Scientist: How does a helical minibinder grip a site made mostly of loops, where greasy side chains lie among charges and exposed backbone? The target is a teichoic acid biosynthesis protein from Bacilli.

Target: MGRIKVTINAEYIDNKLTAFGKSIEFKNKIVELKENDNCLFVRLLVVPGQELNENTLSNVYAINKLGEIQWQIKNVAPKGNNVYICAPLVGMDIEENDLFVTDFMGRRFEVNQENGELNQVRIVK

Starting binder: SRVKRALRRLIRKVQAAIDANLGTAEEVKRPLRSIARSIKKIEKIASPKSRRHLRKLRRAVNRAVANEKASAEELHGDLTFIKLMLRKIAAGN

In silico complex, binder last:
């Protein structure tokens, strides 16, 4: 059994993604696509003037190979800390099939690919 | 407080940049640089806790300015978030 190379024929224009024979219209413009062996990951623009809350700042989605949204990232503030809020996600990286995201404040998170939960990654120094 | 008044003035500057609705990334980066300089001035008079938050925000603003791939739309979104963060910091003063 050979390794399956997934060449995702995914295209987007503004807020519309076409992938795996399906079409998805997001609320905001798509600004980045990344993929690993399992999913396509879509990052949306956080638009000027929109209400900023955990839902609007959870601007990354995973799309499975059936063309369905598997999860929306769960960009939530750490418990017990009123000063920190979630920040817009501004970058995605795939490292050895793992998804990492970086927010506007420079925090880096590993993403649980089953459910979109974030686990902050620290640089030891 | 003196810090709270300075933060409120800066929030108005951020709002003016939002309202200007500048059309290119380079045009939006000009007020962003000015906002970063204003944050740095407020850091000098802020409590240690507020200064830490302001420094992190200033570094985020500087990263956005340094990002050659940022679109004007993304930078306008950043201005909205910067305003929110400044309001939260001001509320703590």
């Amino acid at each position: 059994m050979g390794r399956i190379k997934v060449t995702i024929n995914a295209e987007y224009i503004d807020n519309k993604l076409t992938a795996f024979g399906k079409s998805i219209e997001f609320k905001n413009k798509i600004v980045e696509l990344k993929e690993n062996d399992n999913c396509l990951f879509v990052r949306l623009l956080v638009v000027p003037g929109q209400e900023l809350n955990e839902n609007t700042l959870s601007n990354v989605y995973a799309i499975n190979k059936l063309g369905e949204i598997q999860w929306q990232i769960k960009n939530v503030a750490p418990k017990g800390n009123n000063v920190y809020i979630c920040a817009p996600l501004v970058g995605m990286d795939i490292e050895e099939n793992d998804l990492f995201v970086t927010d506007f404040m420079g925090r880096r998170f590993e993403v649980n690919q089953e459910n979109g939960e974030l686990n902050q990654v620290r640089i030891v120094k | 407080s003196r810090v709270k008044r300075a933060l409120r003035r800066l929030i108005r500057k951020v709002q003016a940049a939002i309202d200007a609705n500048l059309g290119t990334a380079e045009e939006v980066k000009r007020p962003l640089r000015s906002i970063a300089r204003s944050i740095k001035k407020i850091e000098k008079i802020a409590s240690p806790k507020s200064r830490r938050h302001l420094r992190k925000l200033r570094r985020a603003v500087n990263r956005a300015v340094a990002n050659e791939k940022a679109s004007a739309e993304e930078l306008h979104g950043d201005l909205t978030f910067i305003k929110l963060m400044l309001r939260k910091i001001a509320a703590g003063n």

Colleague: It has to cover the nonpolar surface without stranding polar groups. Every structure and outcome here is a computed prediction, not a measurement. Each mutant is compared with the template, the best design so far.

Scientist: On binder helix 4, T80 hydrogen-bonds to the target's G49 backbone and touches its L52, while L84 meets target L52 and I85. Is T80I+L84M beneficial?

Colleague: No, it is predicted to be detrimental. M84 keeps the same partners, and I80 meets target P48 and L52 but loses the hydrogen bond, a possible cause.

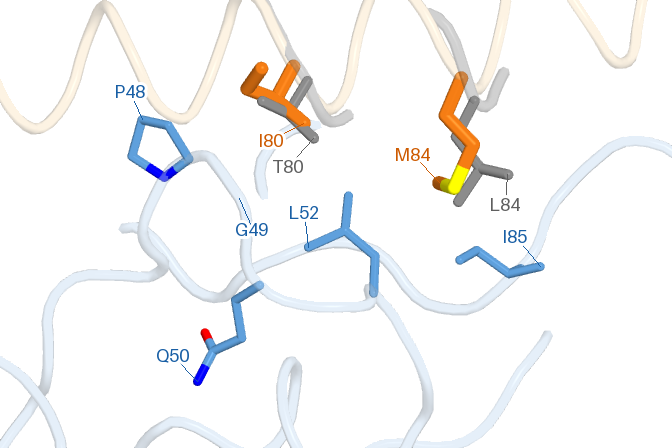
T80I+L84M near target P48, G49, L52 and I85, with old side chains gray, new ones orange and target residues blue. Each close-up shows one of several predicted models, with close polar atoms joined by dashes; the description keeps to bonds found in a majority of the models.

Scientist: Binder A66 has no steady partner, and D78 touches target F104. Is binding better after A66R+D78Y, or not?

Colleague: Better, yes, as modelled, so this becomes the template. R66 grazes target K125, and Y78 covers target P88, V90 and F104. Either could contribute.

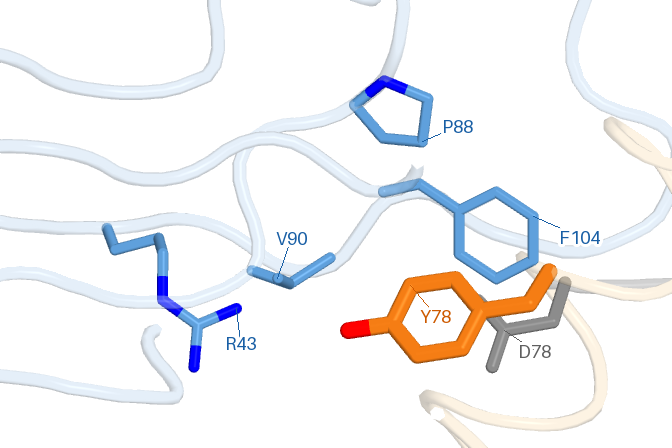
D78Y near target P88, V90 and F104.

Scientist: How would you categorise Y78D, which takes that ring back off target P88, V90 and F104?

Colleague: Affinity-neutral in the prediction, although D78 touches only target F104. That points to R66 for the earlier gain, though its light contact hardly explains it. The template keeps Y78.

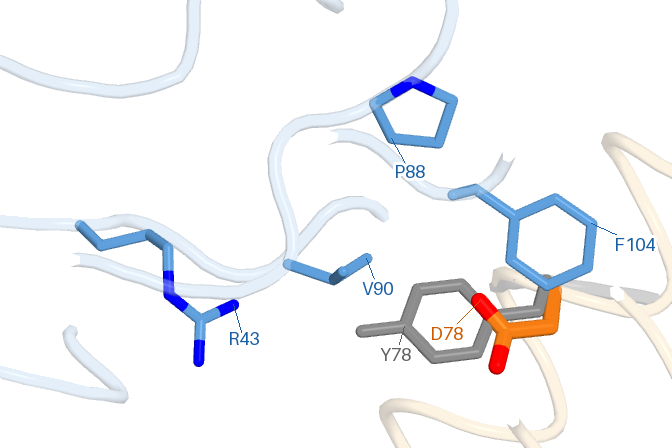
Y78D near target P88, V90 and F104.

Scientist: On helix 3, binder L57 brushes target F104 and M105, while R63 hydrogen-bonds to their backbone and touches target K125. Does L57I+R63K help?

Colleague: No, predicted binding is far worse. I57 still brushes target M105, but K63 holds nothing steadily. Lysine may be unable to replace arginine's spread of hydrogen-bond donors, though neither mutation is isolated.

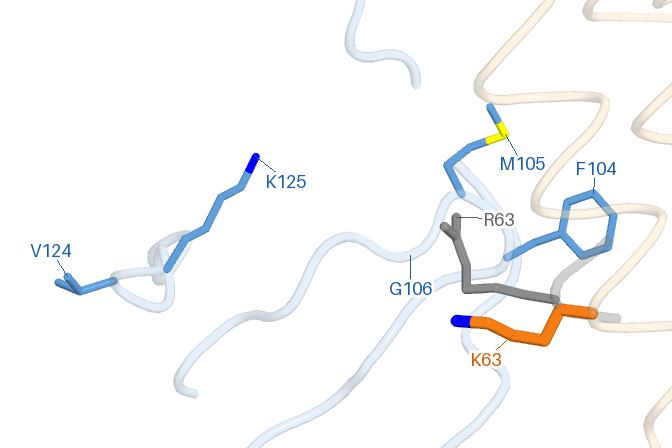
R63K near target F104, M105 and K125.

Scientist: Binder E74 forms a salt bridge with target R43 and touches its V31 and L45. Is binding better after E74D?

Colleague: Not better; about unchanged in the model. The shorter acid only skims all three, suggesting that the bridge adds little. E74 stays.

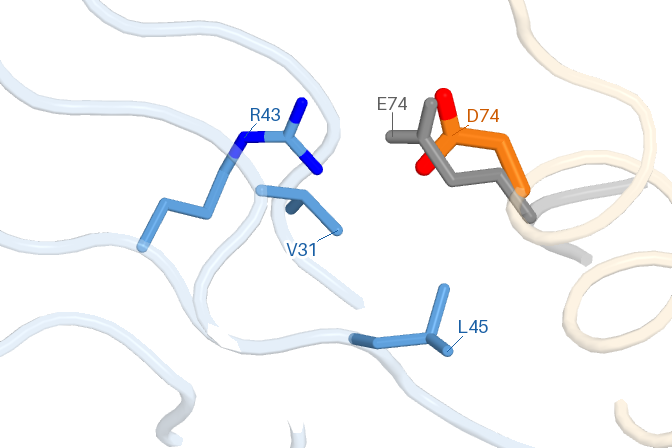
E74D near target V31, R43 and L45.

Scientist: Binder A60 sits against target F104 and M105, and K88 currently has no stable contact. Where does A60L+K88N fall?

Colleague: Strongly affinity-reducing, by prediction. The binder sits differently, with L60 disengaged and N88 touching target I85 and M105 and hydrogen-bonding to its R107. Leucine may be too bulky for alanine's spot, but either mutation could move the binder.

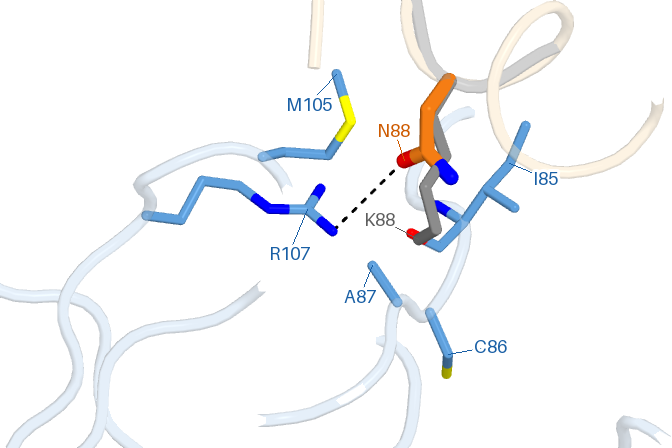
K88N near target I85, M105 and R107, with the old binder laid onto the new pose.

Scientist: Binder F81 nestles among target L52, C86, A87, P88, F104 and M105. Can F81Y be regarded as beneficial?

Colleague: Yes, it is predicted to be, and it joins the template. Y81 keeps those neighbours, adds target L57 and hydrogen-bonds to the target backbone at I85 and C86. Its hydroxyl probably satisfies polar groups in an otherwise greasy pocket.

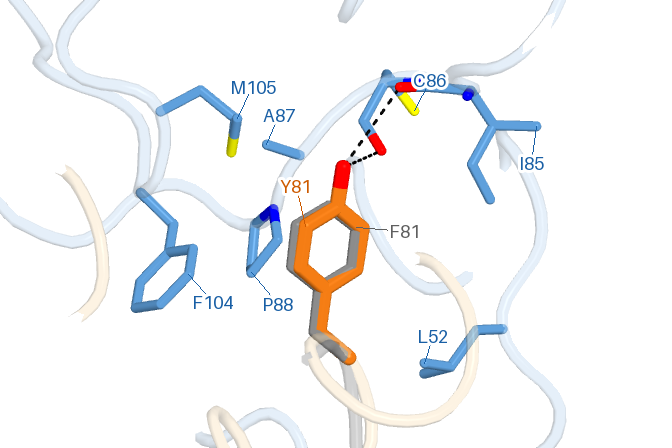
F81Y among target I85, C86, P88 and F104.

Scientist: Binder R66 grazes target K125, while E73 pairs with the charge of target K29 and touches its L45. Is binding better after R66S+E73G?

Colleague: No, it is computed to be much worse. S66 loses contact, and G73 only skims target L45, V46 and P48. The missing salt bridge, glycine's poor helix propensity and the lost arginine could all matter.

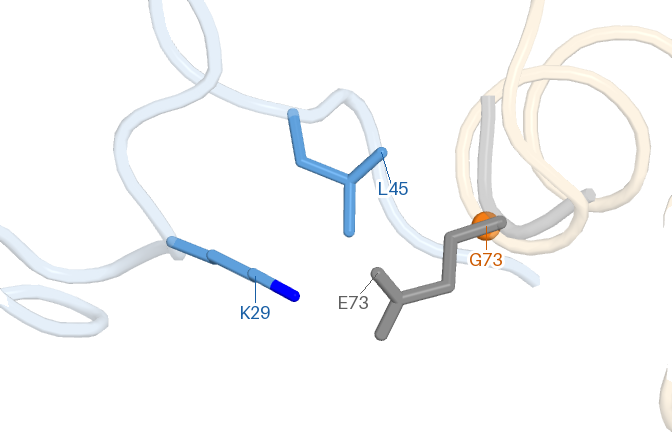
E73G near target K29 and L45.

Scientist: Categorise R66Q+Y81V, which replaces the arginine beside target K125 and the tyrosine in the pocket.

Colleague: Affinity-reducing, as modelled. Q66 finds no steady partner, and V81 reaches only target P88 and F104, without the backbone bonds. An underfilled pocket is plausible, though Q66 may share the blame.

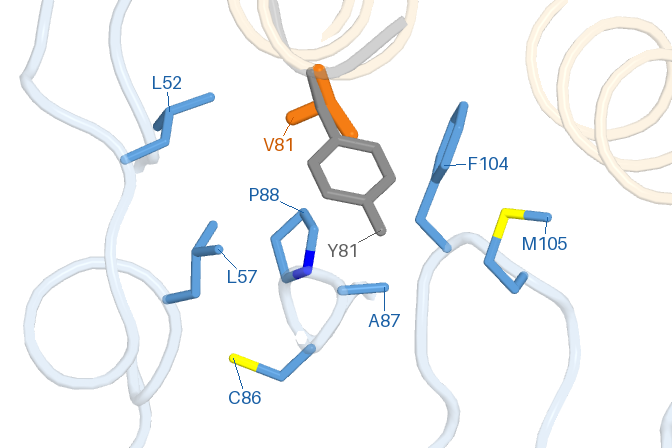
Y81V among target C86, P88, F104 and M105.

Scientist: Binder Y78 now rests on target V90 and F104, and K88 on target V83. Does Y78M+K88Q benefit engagement?

Colleague: No, it is predicted to be highly detrimental. The binder cannot be placed reliably, so there are no contacts to explain why.

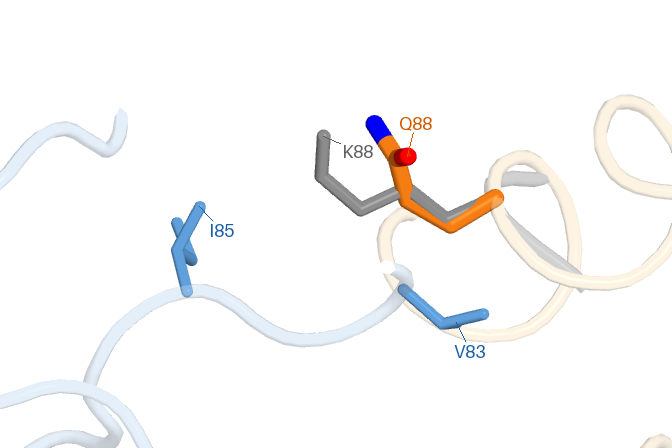
K88Q near target V83 and I85, with the mutant laid onto the template's pose.

Scientist: Binder T80 still bonds to the target's G49 backbone and touches its L52, and K88 leans on target V83. Is binding better after T80A+K88R, or not?

Colleague: Better, yes, in the prediction, and both are carried forward. A80 trades its old contacts for target P48, which binder I18 now touches too. R88 keeps target V83 and hydrogen-bonds to the target backbone at N82 and V83. Those bonds may outweigh the lost one, but neither mutation can be credited alone.

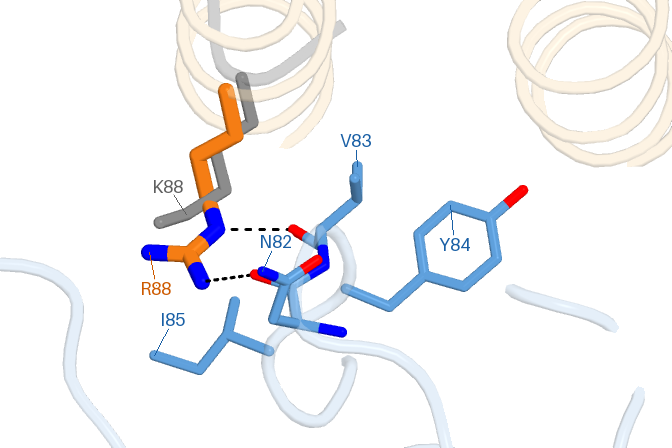
K88R near target N82, V83 and Y84.

Scientist: Binder Y81 fills its pocket and bonds to target I85 and C86. How would you class Y81E?

Colleague: Sharply affinity-reducing, as computed. E81 touches only target P88 and F104. It loses the backbone bonds, and shielding its charge from water is probably costly.

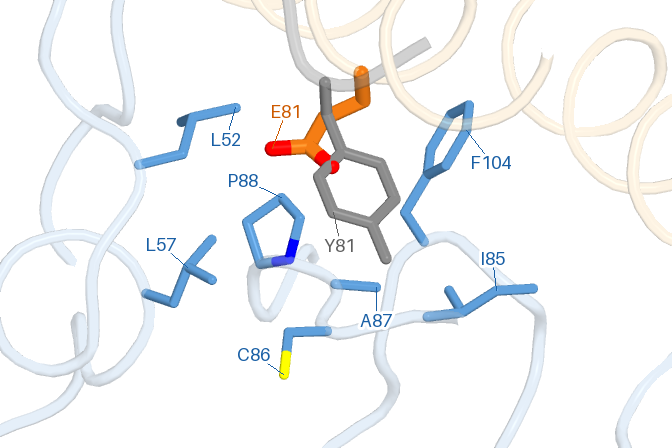
Y81E among target I85, C86, P88 and F104.

Scientist: Binder H53 lies against target V83 and Y84, with a backbone hydrogen bond to the latter. Is H53D beneficial?

Colleague: No, it is predicted to be inconsequential. D53 keeps both interactions with target Y84 and swaps target V83 for a hydrogen bond to target N81, perhaps an even trade. H53 stays.

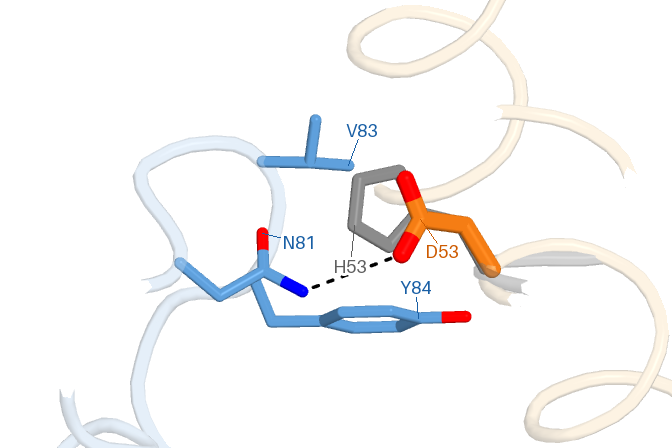
H53D near target N81, V83 and Y84.

Scientist: Binder L57 lightly touches target F104 and M105, which also line Y81's pocket. Is binding better after L57F+Y81D?

Colleague: No, it is expected to be far worse, and no trustworthy pose emerges. An acid replacing the ring is suspect, given Y81E, but F57's part is unknown.

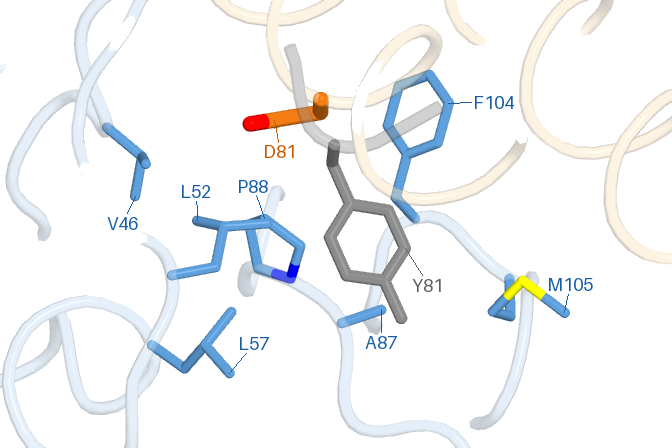
Y81D near target L52, P88 and F104, with the mutant laid onto the template's pose.

Scientist: Binder R63 now bonds to the target's M105 backbone, and Y78 covers its V90 and F104. Categorise R63K+Y78W.

Colleague: Strongly affinity-reducing in the model, with the placement too uncertain to read contacts. Both mutants containing R63K fare badly, which hints at a need for arginine, though tryptophan's bulk could also hurt.

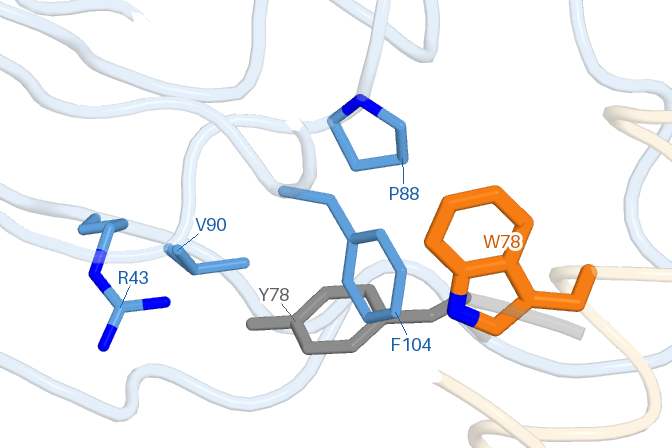
Y78W near target P88, V90 and F104, with the mutant laid onto the template's pose.

Scientist: On binder helix 1, I18 touches target P48, while Y81 holds the pocket by target I85 and C86. Can I18F+Y81L be called beneficial?

Colleague: No, predicted binding is much weaker. F18 still meets target P48, but L81 keeps only target P88 and F104. Greasiness alone seems not to replace tyrosine's reach and hydroxyl, although F18 may contribute.

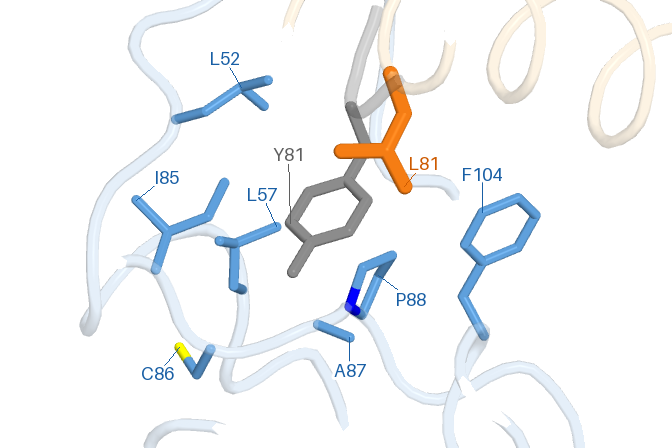
Y81L among target I85, C86, P88 and F104.

Scientist: Which design comes out best overall?

Colleague: The one carrying A66R+D78Y+T80A+F81Y+K88R. It is predicted to bind far better than the start, with a confidently modelled interface.

Final binder: SRVKRALRRLIRKVQAAIDANLGTAEEVKRPLRSIARSIKKIEKIASPKSRRHLRKLRRAVNRAVRNEKASAEELHGYLAYIKLMLRRIAAGN

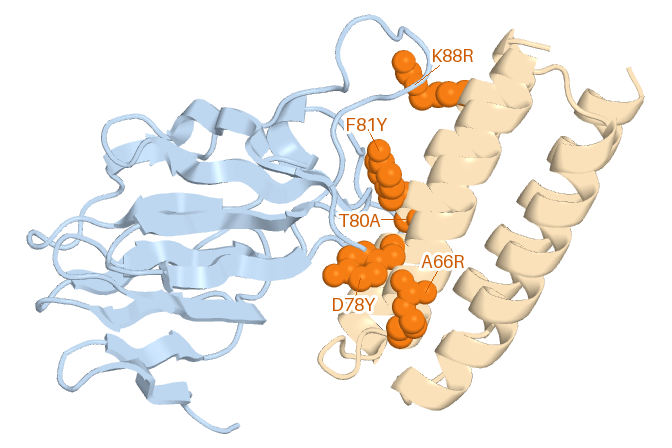
The final complex, with the target pale blue, the binder pale orange and side chains that differ from the start as orange spheres.

Scientist: So what does this target want from a binder?

Colleague: The predictions favor helices 3 and 4 covering target F104 and M105 while hydrogen-bonding to loop backbone. The clearest preference is tyrosine at binder position 81, which does both. With less certainty, because the evidence comes from paired mutations, they favor binder arginines at 63, 66 and 88, small alanines at 60 and 80, and glutamate at 73 facing target K29. Binder positions 53, 74 and 78 each tolerate aspartate.

They argue against an acid at binder position 81, and probably against aliphatic residues there. Lysine at 63, bulk at 60, glycine at 73 and amides at 88 also deserve caution, since each appears only in double mutants predicted to bind far worse.